# Binding a leucine-lined groove ringed with charge on MraZ

This site poses two problems at once. Its middle is a greasy groove of leucine, alanine, methionine and phenylalanine, which rewards nonpolar side chains. Its rim carries arginines on one side and aspartates close by, so a charge that suits one spot can sit badly a few residues away. The target is the transcriptional regulator MraZ from an unclassified Lentisphaerota bacterium, and the binder is a 69-residue minibinder made of three helices. Every structure and every binding effect below was computed; none was measured.

Target sequence: MNSNTQMTAGGRWFFGEYECAVDGQRRILLPSAWRAEKPSEDHFFLLPGRDKSLQLVPGEMFVELLQQLRRVSFADRDASRALAALGSRAQECRCDRQGRFAIGPRLLTHAGLTGRVVLVGAVTTVQLWAPEAWASVGTDDETGLDVIRNIQQQPGETLLDILRKALKS

Starting binder: QNISDDELIEFLIYMMQQASMYKRSGSEISLEDVIEEFENYLKENGLENDPEVLRLIRKFVEVLRKQKQ

Structure prediction before any mutation:
């Protein structure tokens, strides 16, 4: 039995890794451990992610992001651009009674999904990967340490110092 | 230099994930831990000098501070 801290109001936690089929109507069945009590009330947004992944974001979390961006959007070019980027690339996903949701052709092509998908719990979101793409994950993350090291050698105030000052004010 | 739309979306999703972890934690995740994660993300992705990203992070961190304190 999965001891899951799942909550219906968008406080669910997604742990584990599952492999699922993509059916002939481009739908995926959400694993039972991740479904709400009434799956047809599940609402997600699907977005392109890095490395040919997709990000499945709970609807409540996505709405919260939009609300935060809206608080600053009319006078703030950066928030307006962020809203446009999200709106142009997000696909609204509503689960059916069984917990299936459809993936649009553009996102399916982005991730290279043909018949199978790996669903990876990212605690607050879910990642979707083609199985072969998922198998290669991890190698690229290790090369990022060289970039961090080079940045840390630069003179001047670090980003961390700037943000810490903002926190104390 | 300038963040692409794809990079911006990835960053926004990353911010949402960190915010969710911070809000759901008791005292396990400090706001300084979140800032360190943001810094590491920006350095790994070459975004640490993008003024748009820095403005968004500053506003986002302030929202997090108010929500838990």

Each design below was built on the incumbent, the best version so far, and compared with it.

## The arginine rim and the outer helix

The first design combined Asp6Gly and Glu10Asp, both in binder helix 1. Asp6 had formed a salt bridge with target Arg89, while the side chain of Glu10 hydrogen-bonded to the backbone of target Arg50. Once Asp6Gly and Glu10Asp were made, the binder was predicted to grip the target about as tightly as the incumbent did, which therefore stayed. Gly6 barely reached Arg50, but Asp10 kept the hydrogen bond. Binder Asp5, still paired with Arg89, may have covered for the lost acid.

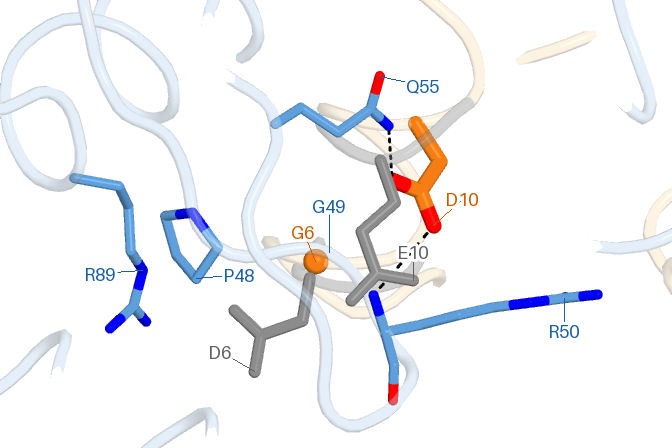
Asp6Gly and Glu10Asp near target Pro48, Gly49, Arg50, Gln55 and Arg89; old side chains gray, new ones orange, target residues blue. Only one of the repeated predictions is pictured each time, with dashes for its possible hydrogen bonds; some don't hold up in repeat predictions, and the text doesn't count them.

Next came Leu31Met with Glu39Asp in helix 2. Leu31 had rested on target Leu167, and Glu39 had lain against Leu159 and Leu160. Predicted effect on affinity, Leu31Met with Glu39Asp: none. The incumbent stayed. Neither new side chain held a steady contact with the target, so these outer touches probably contributed little, at least as a pair.

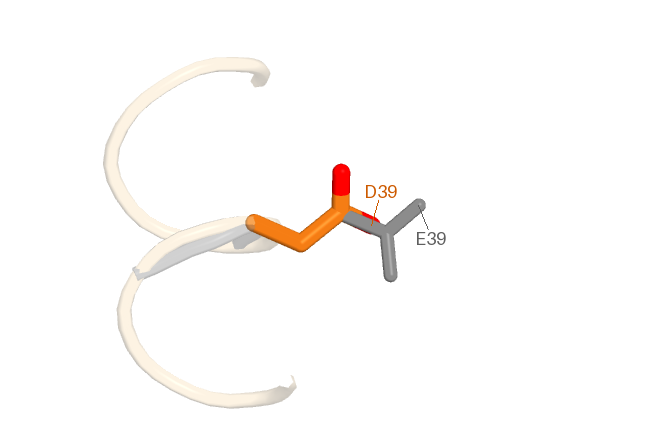
Glu39Asp, with the old binder laid onto the new pose; no target residue is close enough to be drawn.

The third design carried Ile3Met, Met16Ile and Arg65Gly. Ile3 had used its backbone to hydrogen-bond to target Arg81, Met16 had filled a pocket between Val57, Met61 and Leu65, and Arg65 had lain along Leu167. Ile3Met, Met16Ile and Arg65Gly, and their predicted consequence for complex formation with the target: no difference. The incumbent stayed. Met3 kept the backbone bond, Gly65 lost its contact, and Ile16 left Val57 but still covered Met61 and Leu65. Swapping one nonpolar side chain for another at 16 may explain part of that tolerance.

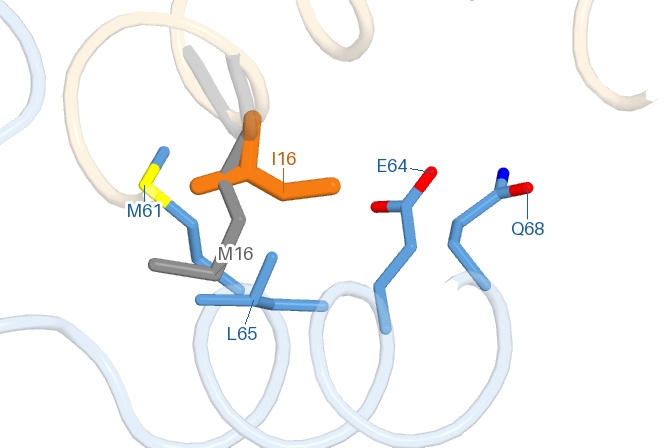
Met16Ile near target Met61, Glu64, Leu65 and Gln68, with the old binder laid onto the new pose.

## Helix 3 and the far end of helix 1

Ile57Ser was tested alone. Ile57, in helix 3, had packed against target Leu163. Computed Ile57Ser vs. the incumbent: outcome positive for binding, and the design became the new incumbent. Ser57 barely met Leu163. Elsewhere, Met16 reached Phe62, Ser20 reached Met61 and Gln67 hydrogen-bonded to Glu64, while Ser4 lost its backbone bond to Arg81. Trading a greasy contact for a small polar residue would not normally help here, and the contacts do not clearly explain why it did.

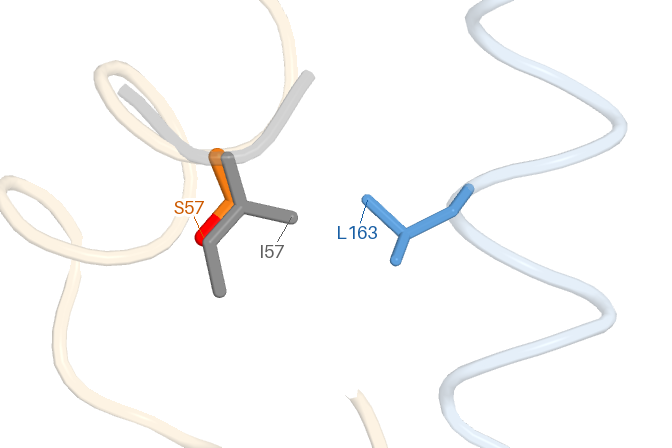
Ile57Ser near target Leu163.

The following design joined Asp6Tyr, Glu37Ser and Arg55Asn. By now Asp6 barely touched Arg89, Glu37 had no steady partner, and Arg55 formed a salt bridge with target Asp78. Consider the three together: relative to the incumbent, the predicted affinity of this binder for the target was raised, and the design was carried forward. Tyr6 now covered Pro48, Gly49, Arg50, Arg89 and His110 and hydrogen-bonded to Arg89. Asn55 hydrogen-bonded to Asp76 and Asp78, and Ser37 barely brushed Thr158 and Ile162. A broad aromatic ring plausibly suits that mixed surface, though the gain belonged to all three substitutions.

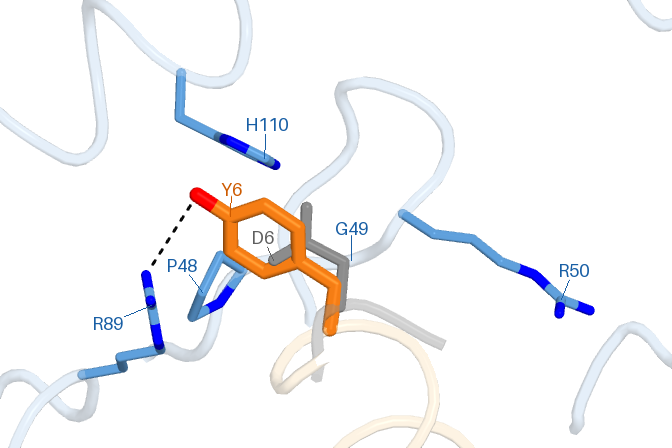
Asp6Tyr near target Pro48, Gly49, Arg50, Arg89 and His110.

## The leucine groove and the threonine strand

Leu12Ile and Val63Ile were made together. Leu12, in helix 1, sat in the groove against target Leu65, Ala82 and Leu86; Val63, in helix 3, barely touched Gln68. Introduced into the incumbent, the pair was predicted to produce a loss in binding to the target, so it was dropped. Ile12 met the same three residues and Ile63 gained contact with Gln68 and Val72. The pose shifted, and a salt bridge from Asp33 to target Lys165 was lost, which may have contributed. The contacts at the two substituted positions do not explain the loss.

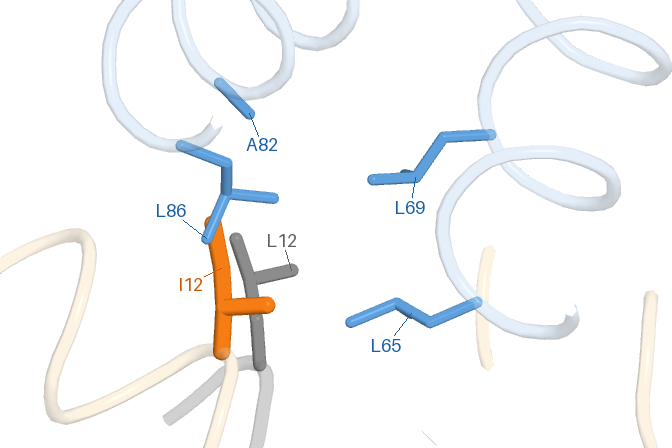
Leu12Ile near target Leu65, Leu69, Ala82 and Leu86.

Gln17Gly was a single substitution in helix 1. Gln17 had hydrogen-bonded to target Thr124 and Thr125 and lain against Thr125 and Leu159. Once Gln17Gly was made, the binder was predicted to grip the target about as tightly as the incumbent did, which stayed in place. Gly17 barely touched Met61 and Thr124. The hydrogen bonds at this polar spot were apparently worth little overall.

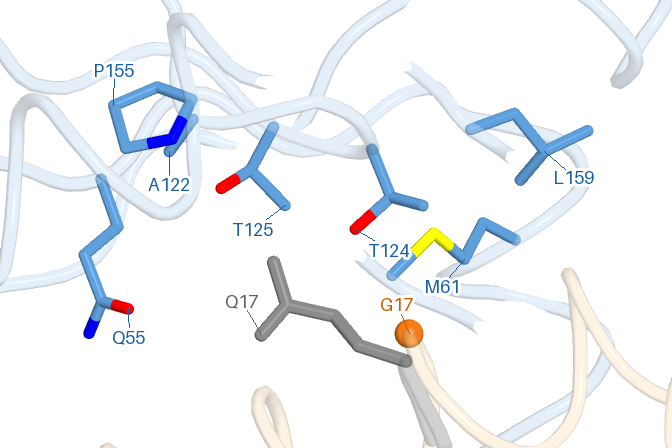
Gln17Gly near target Gln55, Met61, Ala122, Thr124, Thr125, Pro155 and Leu159.

## Arg50 and the acidic corner

The next design paired Asn45Phe in helix 2 with Lys59Ile in helix 3. Asn45 had hydrogen-bonded to target Arg50; Lys59 had packed on Val72 and formed a salt bridge with Asp76. Predicted effect on affinity, Asn45Phe with Lys59Ile: beneficial. This became the incumbent. Phe45 lay against Arg50, and Ile59 kept Val72 but gave up the salt bridge. More nonpolar surface may have outweighed the lost polar bonds, though the two changes were not separated.

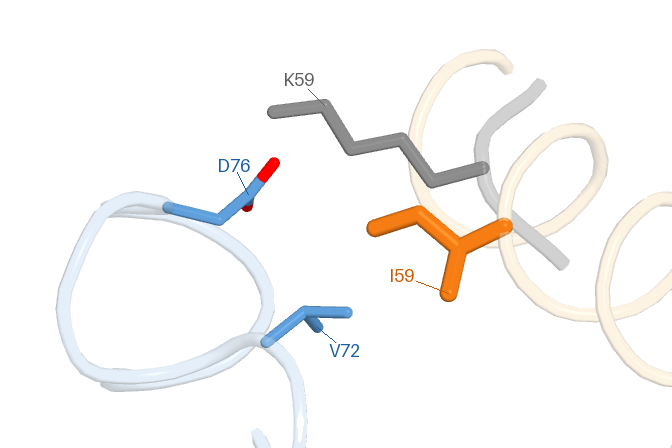
Lys59Ile near target Val72 and Asp76.

Four substitutions followed at once: Ser4Ile, Lys23Arg, Val63Asn and Gln67Thr. Ser4 barely touched Arg81, Lys23 formed a salt bridge with target Glu64, Val63 packed on Gln68, and Gln67 only brushed Gln68. Ser4Ile, Lys23Arg, Val63Asn and Gln67Thr, and their predicted consequence for complex formation with the target: a loss. The incumbent stayed. Arg23 kept the salt bridge and Ile4 still barely met Arg81, but Asn63 and Thr67 held Gln68 less well. Ile9 also came away from Leu86. That thinner nonpolar contact may have hurt, but no single substitution can be blamed.

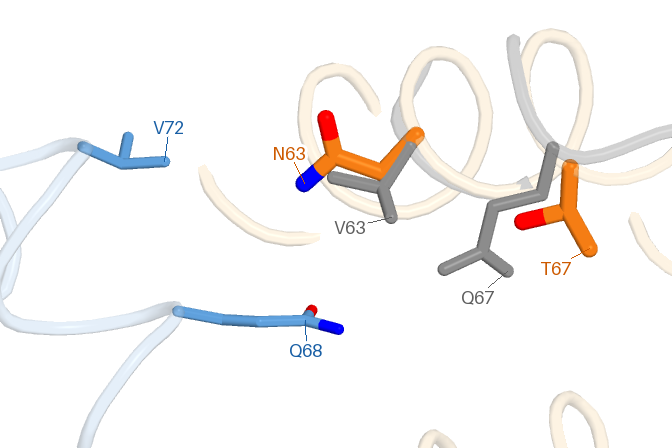
Val63Asn and Gln67Thr near target Gln68 and Val72, with the old binder laid onto the new pose.

Asn55Arg then restored the starting residue at 55, by itself. Asn55 had hydrogen-bonded to target Asp76 and Asp78. Computed Asn55Arg vs. the incumbent: outcome negative for binding, and Asn55 was kept. Arg55 formed salt bridges with both aspartates, which ought to suit an acidic corner. The contacts do not explain the loss.

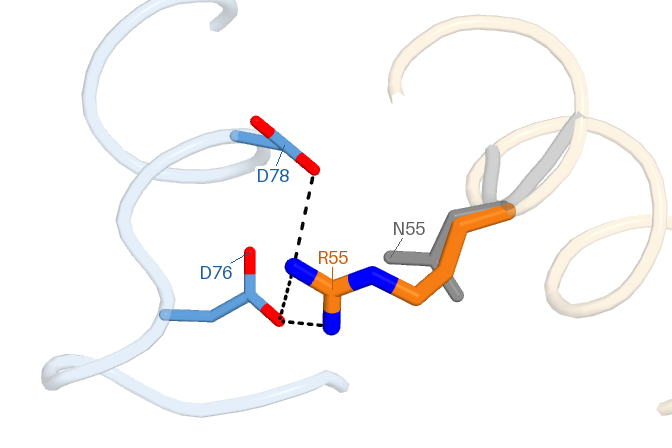
Asn55Arg near target Asp76 and Asp78, with the old binder laid onto the new pose.

Glu10Asp returned, now with Tyr14His, Tyr41Asn and Asn49Asp. Glu10 had both a salt bridge with Arg50 and a side-chain hydrogen bond to its backbone, Tyr41 hydrogen-bonded to Arg50, and Tyr14 and Asn49 had no steady target contact. Consider this set: relative to the incumbent, the predicted affinity of the binder for the target was raised, and all four substitutions were carried forward. Asp10 kept the salt bridge, while His14, Asn41 and Asp49 made no steady contact. Tyr6 also let go of Gly49 and Arg50. With fewer contacts overall, the gain is unexplained.

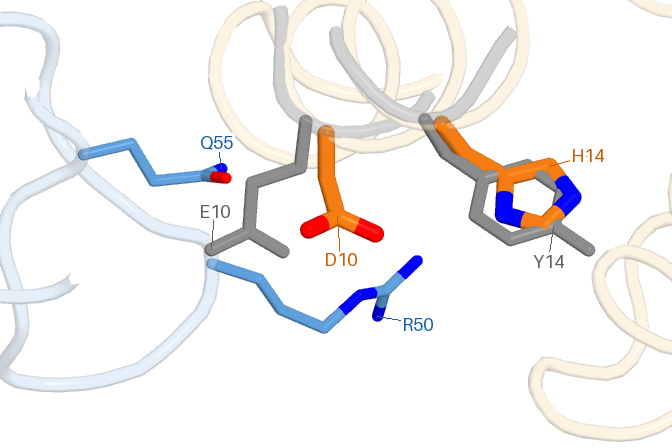
Glu10Asp and Tyr14His near target Arg50 and Gln55, with the old binder laid onto the new pose.

## Ala82 and the core of helix 1

Leu56Ile was tried alone in helix 3, where Leu56 had packed on target Asp78 and Ala82. Introduced into the incumbent, it was predicted to produce no net change in binding to the target, and the incumbent stayed. Ile56 kept Asp78 but lost Ala82. The two side chains are alike in size and greasiness, which probably accounts for the small effect.

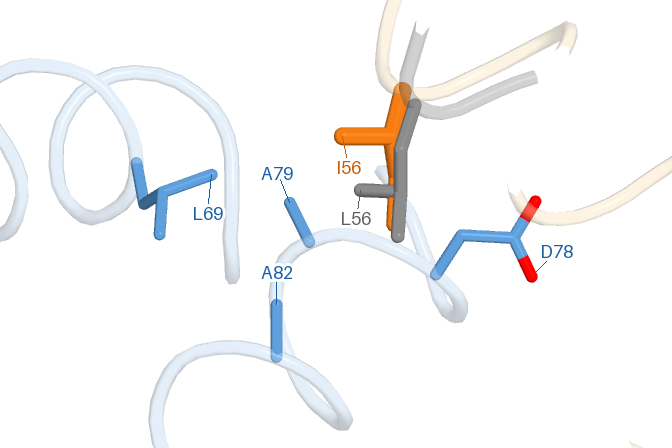
Leu56Ile near target Leu69, Asp78, Ala79 and Ala82.

Leu8Phe, Leu12Phe and Glu52His came next. Leu8 packed on target Arg81 and Ala82, Leu12 on Ala82 and Leu86, and Glu52 formed a salt bridge with Arg81 despite sitting near the like-charged Asp78. Once these three were made, the binder was predicted to grip the target far more loosely than the incumbent did, and they were discarded. Phe12 touched Leu65, Leu69, Ala82 and Leu86, but Phe8 lost Ala82, His52 swapped the salt bridge for a hydrogen bond to Asp78, and Ile9 left Ala85 and Leu86. Large rings may be too bulky for this groove, though the lost salt bridge may matter as well.

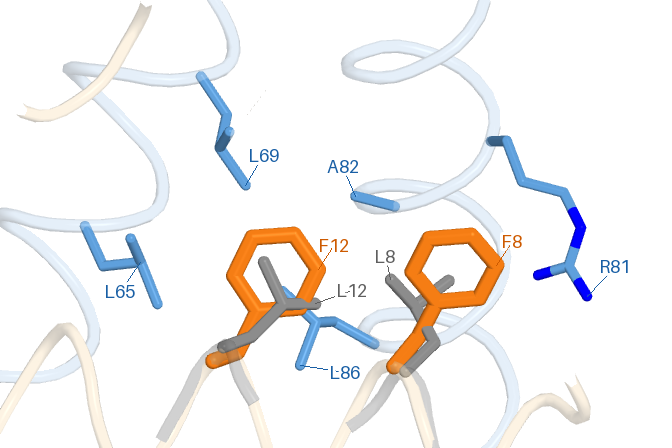
Leu8Phe and Leu12Phe near target Leu65, Leu69, Arg81, Ala82 and Leu86, with the old binder laid onto the new pose.

Ala19Ile altered a helix 1 residue that had no steady target contact. Predicted effect on affinity, Ala19Ile: detrimental. The incumbent stayed. Ile19 made no steady contact either, but the pose shifted, and Met16 lost Val57 while Phe60 lost Leu69. The added bulk may have disturbed how the helix sat.

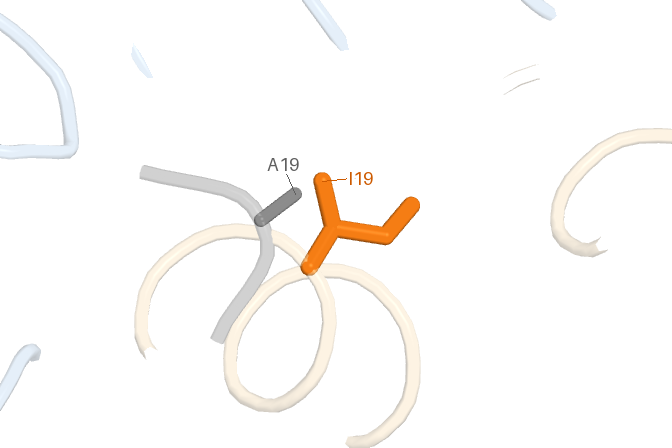
Ala19Ile; no target residue is close enough to be drawn.

## The Leu47 patch and the Trp13 loop

Ile13Asn was a single substitution in helix 1, where Ile13 had packed on target Leu47 and Gln55. Ile13Asn and its predicted consequence for complex formation with the target: a loss. Ile13 was retained. Asn13 hydrogen-bonded to Gln55 but no longer covered Leu47, and a polar side chain was probably a poor trade beside that leucine.

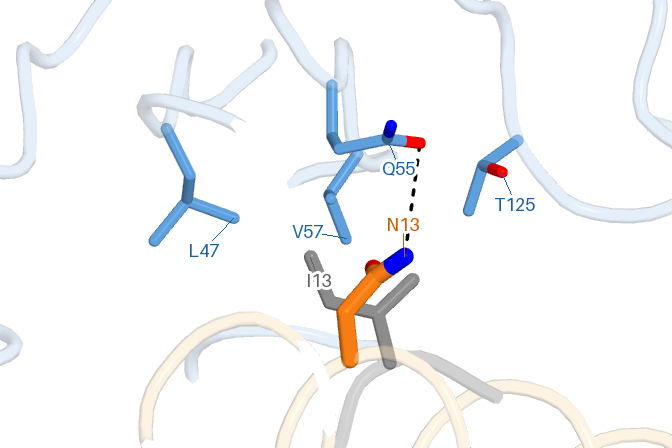
Ile13Asn near target Leu47, Gln55, Val57 and Thr125.

Arg24Ala and Val63Asn were then combined. The side chain of Arg24, near the end of helix 1, hydrogen-bonded to the backbone of target Gly10 and lay over Gly11 and Trp13; Val63 packed on Gln68. Computed Arg24Ala with Val63Asn vs. the incumbent: outcome negative for binding, so neither was kept. Ala24 barely touched Trp13, whereas Asn63 held Gln68 and gained a hydrogen bond to it. The short, uncharged alanine seems the likelier culprit, but this pair alone could not settle it.

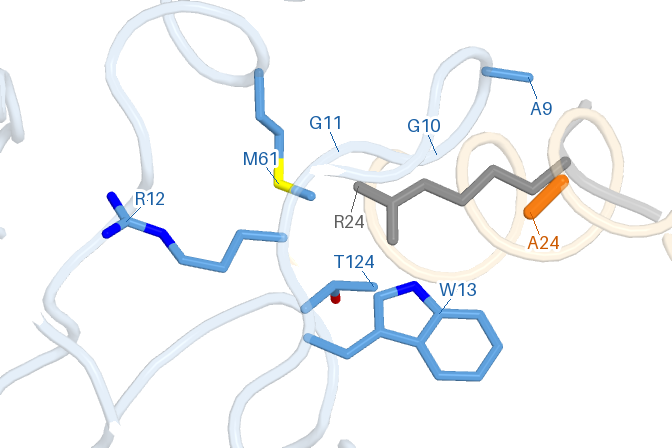
Arg24Ala near target Ala9, Gly10, Gly11, Arg12, Trp13, Met61 and Thr124.

Ser4Thr, Met16Gln and Glu28Lys formed the next design. Ser4 barely touched Arg81, Met16 packed on Val57, Met61 and Leu65, and Glu28 had no steady contact. Consider the trio: relative to the incumbent, the predicted affinity of the binder for the target was lowered, and the incumbent stayed. Thr4 and Lys28 changed little locally. Gln16 hydrogen-bonded to Glu64 but lost Val57, and Ile13 left Leu47 and Gln55. A polar side chain in this greasy pocket is a plausible cause, though not an isolated one.

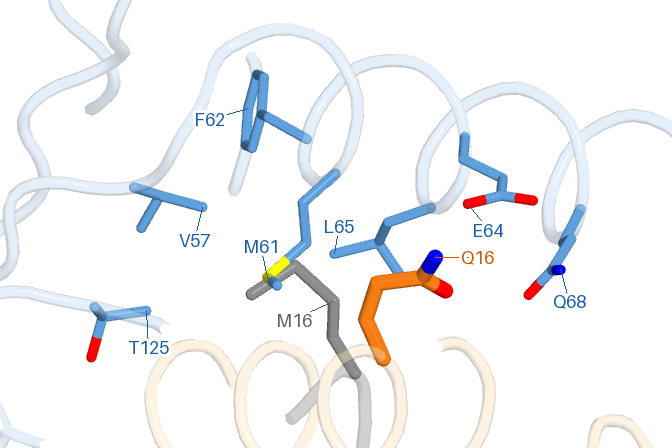
Met16Gln near target Val57, Met61, Phe62, Glu64, Leu65, Gln68 and Thr125.

Arg24Ala was also made alone, with Arg24 still bonded to the Gly10 backbone and lying over Gly11 and Trp13. Introduced into the incumbent, it was predicted to produce a loss in binding to the target, and Arg24 stayed. Ala24 made no steady contact at all. Losing the long side chain and its hydrogen bond probably cost binding, and this result shows that Arg24Ala was harmful without Val63Asn.

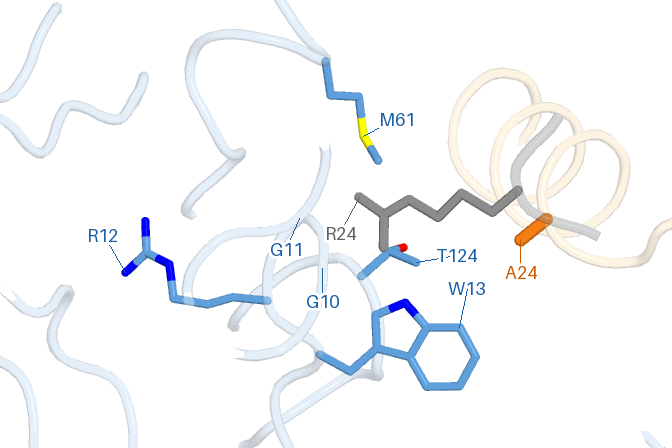
Arg24Ala near target Gly10, Gly11, Arg12, Trp13, Met61 and Thr124.

## The best design and what this site wants

The overall best was the design that introduced Glu10Asp, Tyr14His, Tyr41Asn and Asn49Asp on top of the earlier gains. It was predicted to bind far better than the starting binder.

Final binder: QNISDYELIDFLIHMMQQASMYKRSGSEISLEDVIESFENNLKEFGLEDDPEVLNLSRIFVEVLRKQKQ

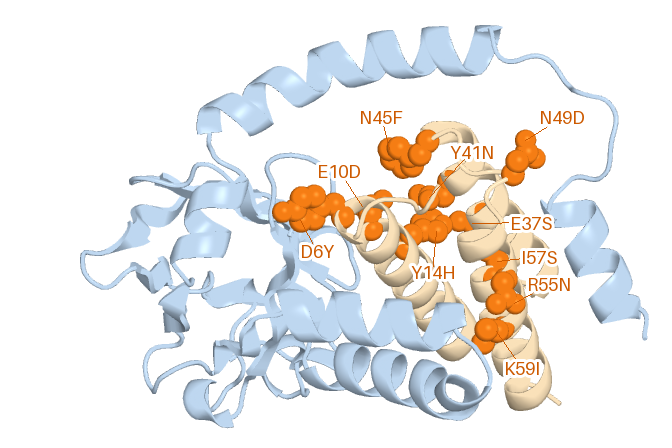
The whole final complex, target pale blue and binder pale orange, with side chains that differ from the start shown as orange spheres.

The predictions favor a helix 1 with a nonpolar face. Position 13 wants a greasy side chain against Leu47, since asparagine alone lost ground. Position 16 appears to want the same: isoleucine was tolerated in a mixed design, while glutamine appeared in a losing one. Leucine remains the safest choice at 8 and 12, where phenylalanine came with a large loss, though never tested alone. Position 24 calls for arginine, whose removal hurt both times.

Around the rim, acids at 5, 7 and 10 pair with the target's arginines, and aspartate served at 10. Tyrosine at 6, phenylalanine at 45 and isoleucine at 59 all arrived in winning combinations, so their individual worth is unproven. In helix 3, serine at 57 helped by itself, and asparagine at 55 beat arginine in a direct swap, although the contacts explain neither. Position 56 accepts leucine or isoleucine, and position 17 can lose its hydrogen bonds at little predicted cost.

What to avoid, on these predictions, is polarity beside Leu47, loss of the arginine over Trp13, and extra bulk at 19, even though that residue never touches the target. More contacts did not reliably mean a better design.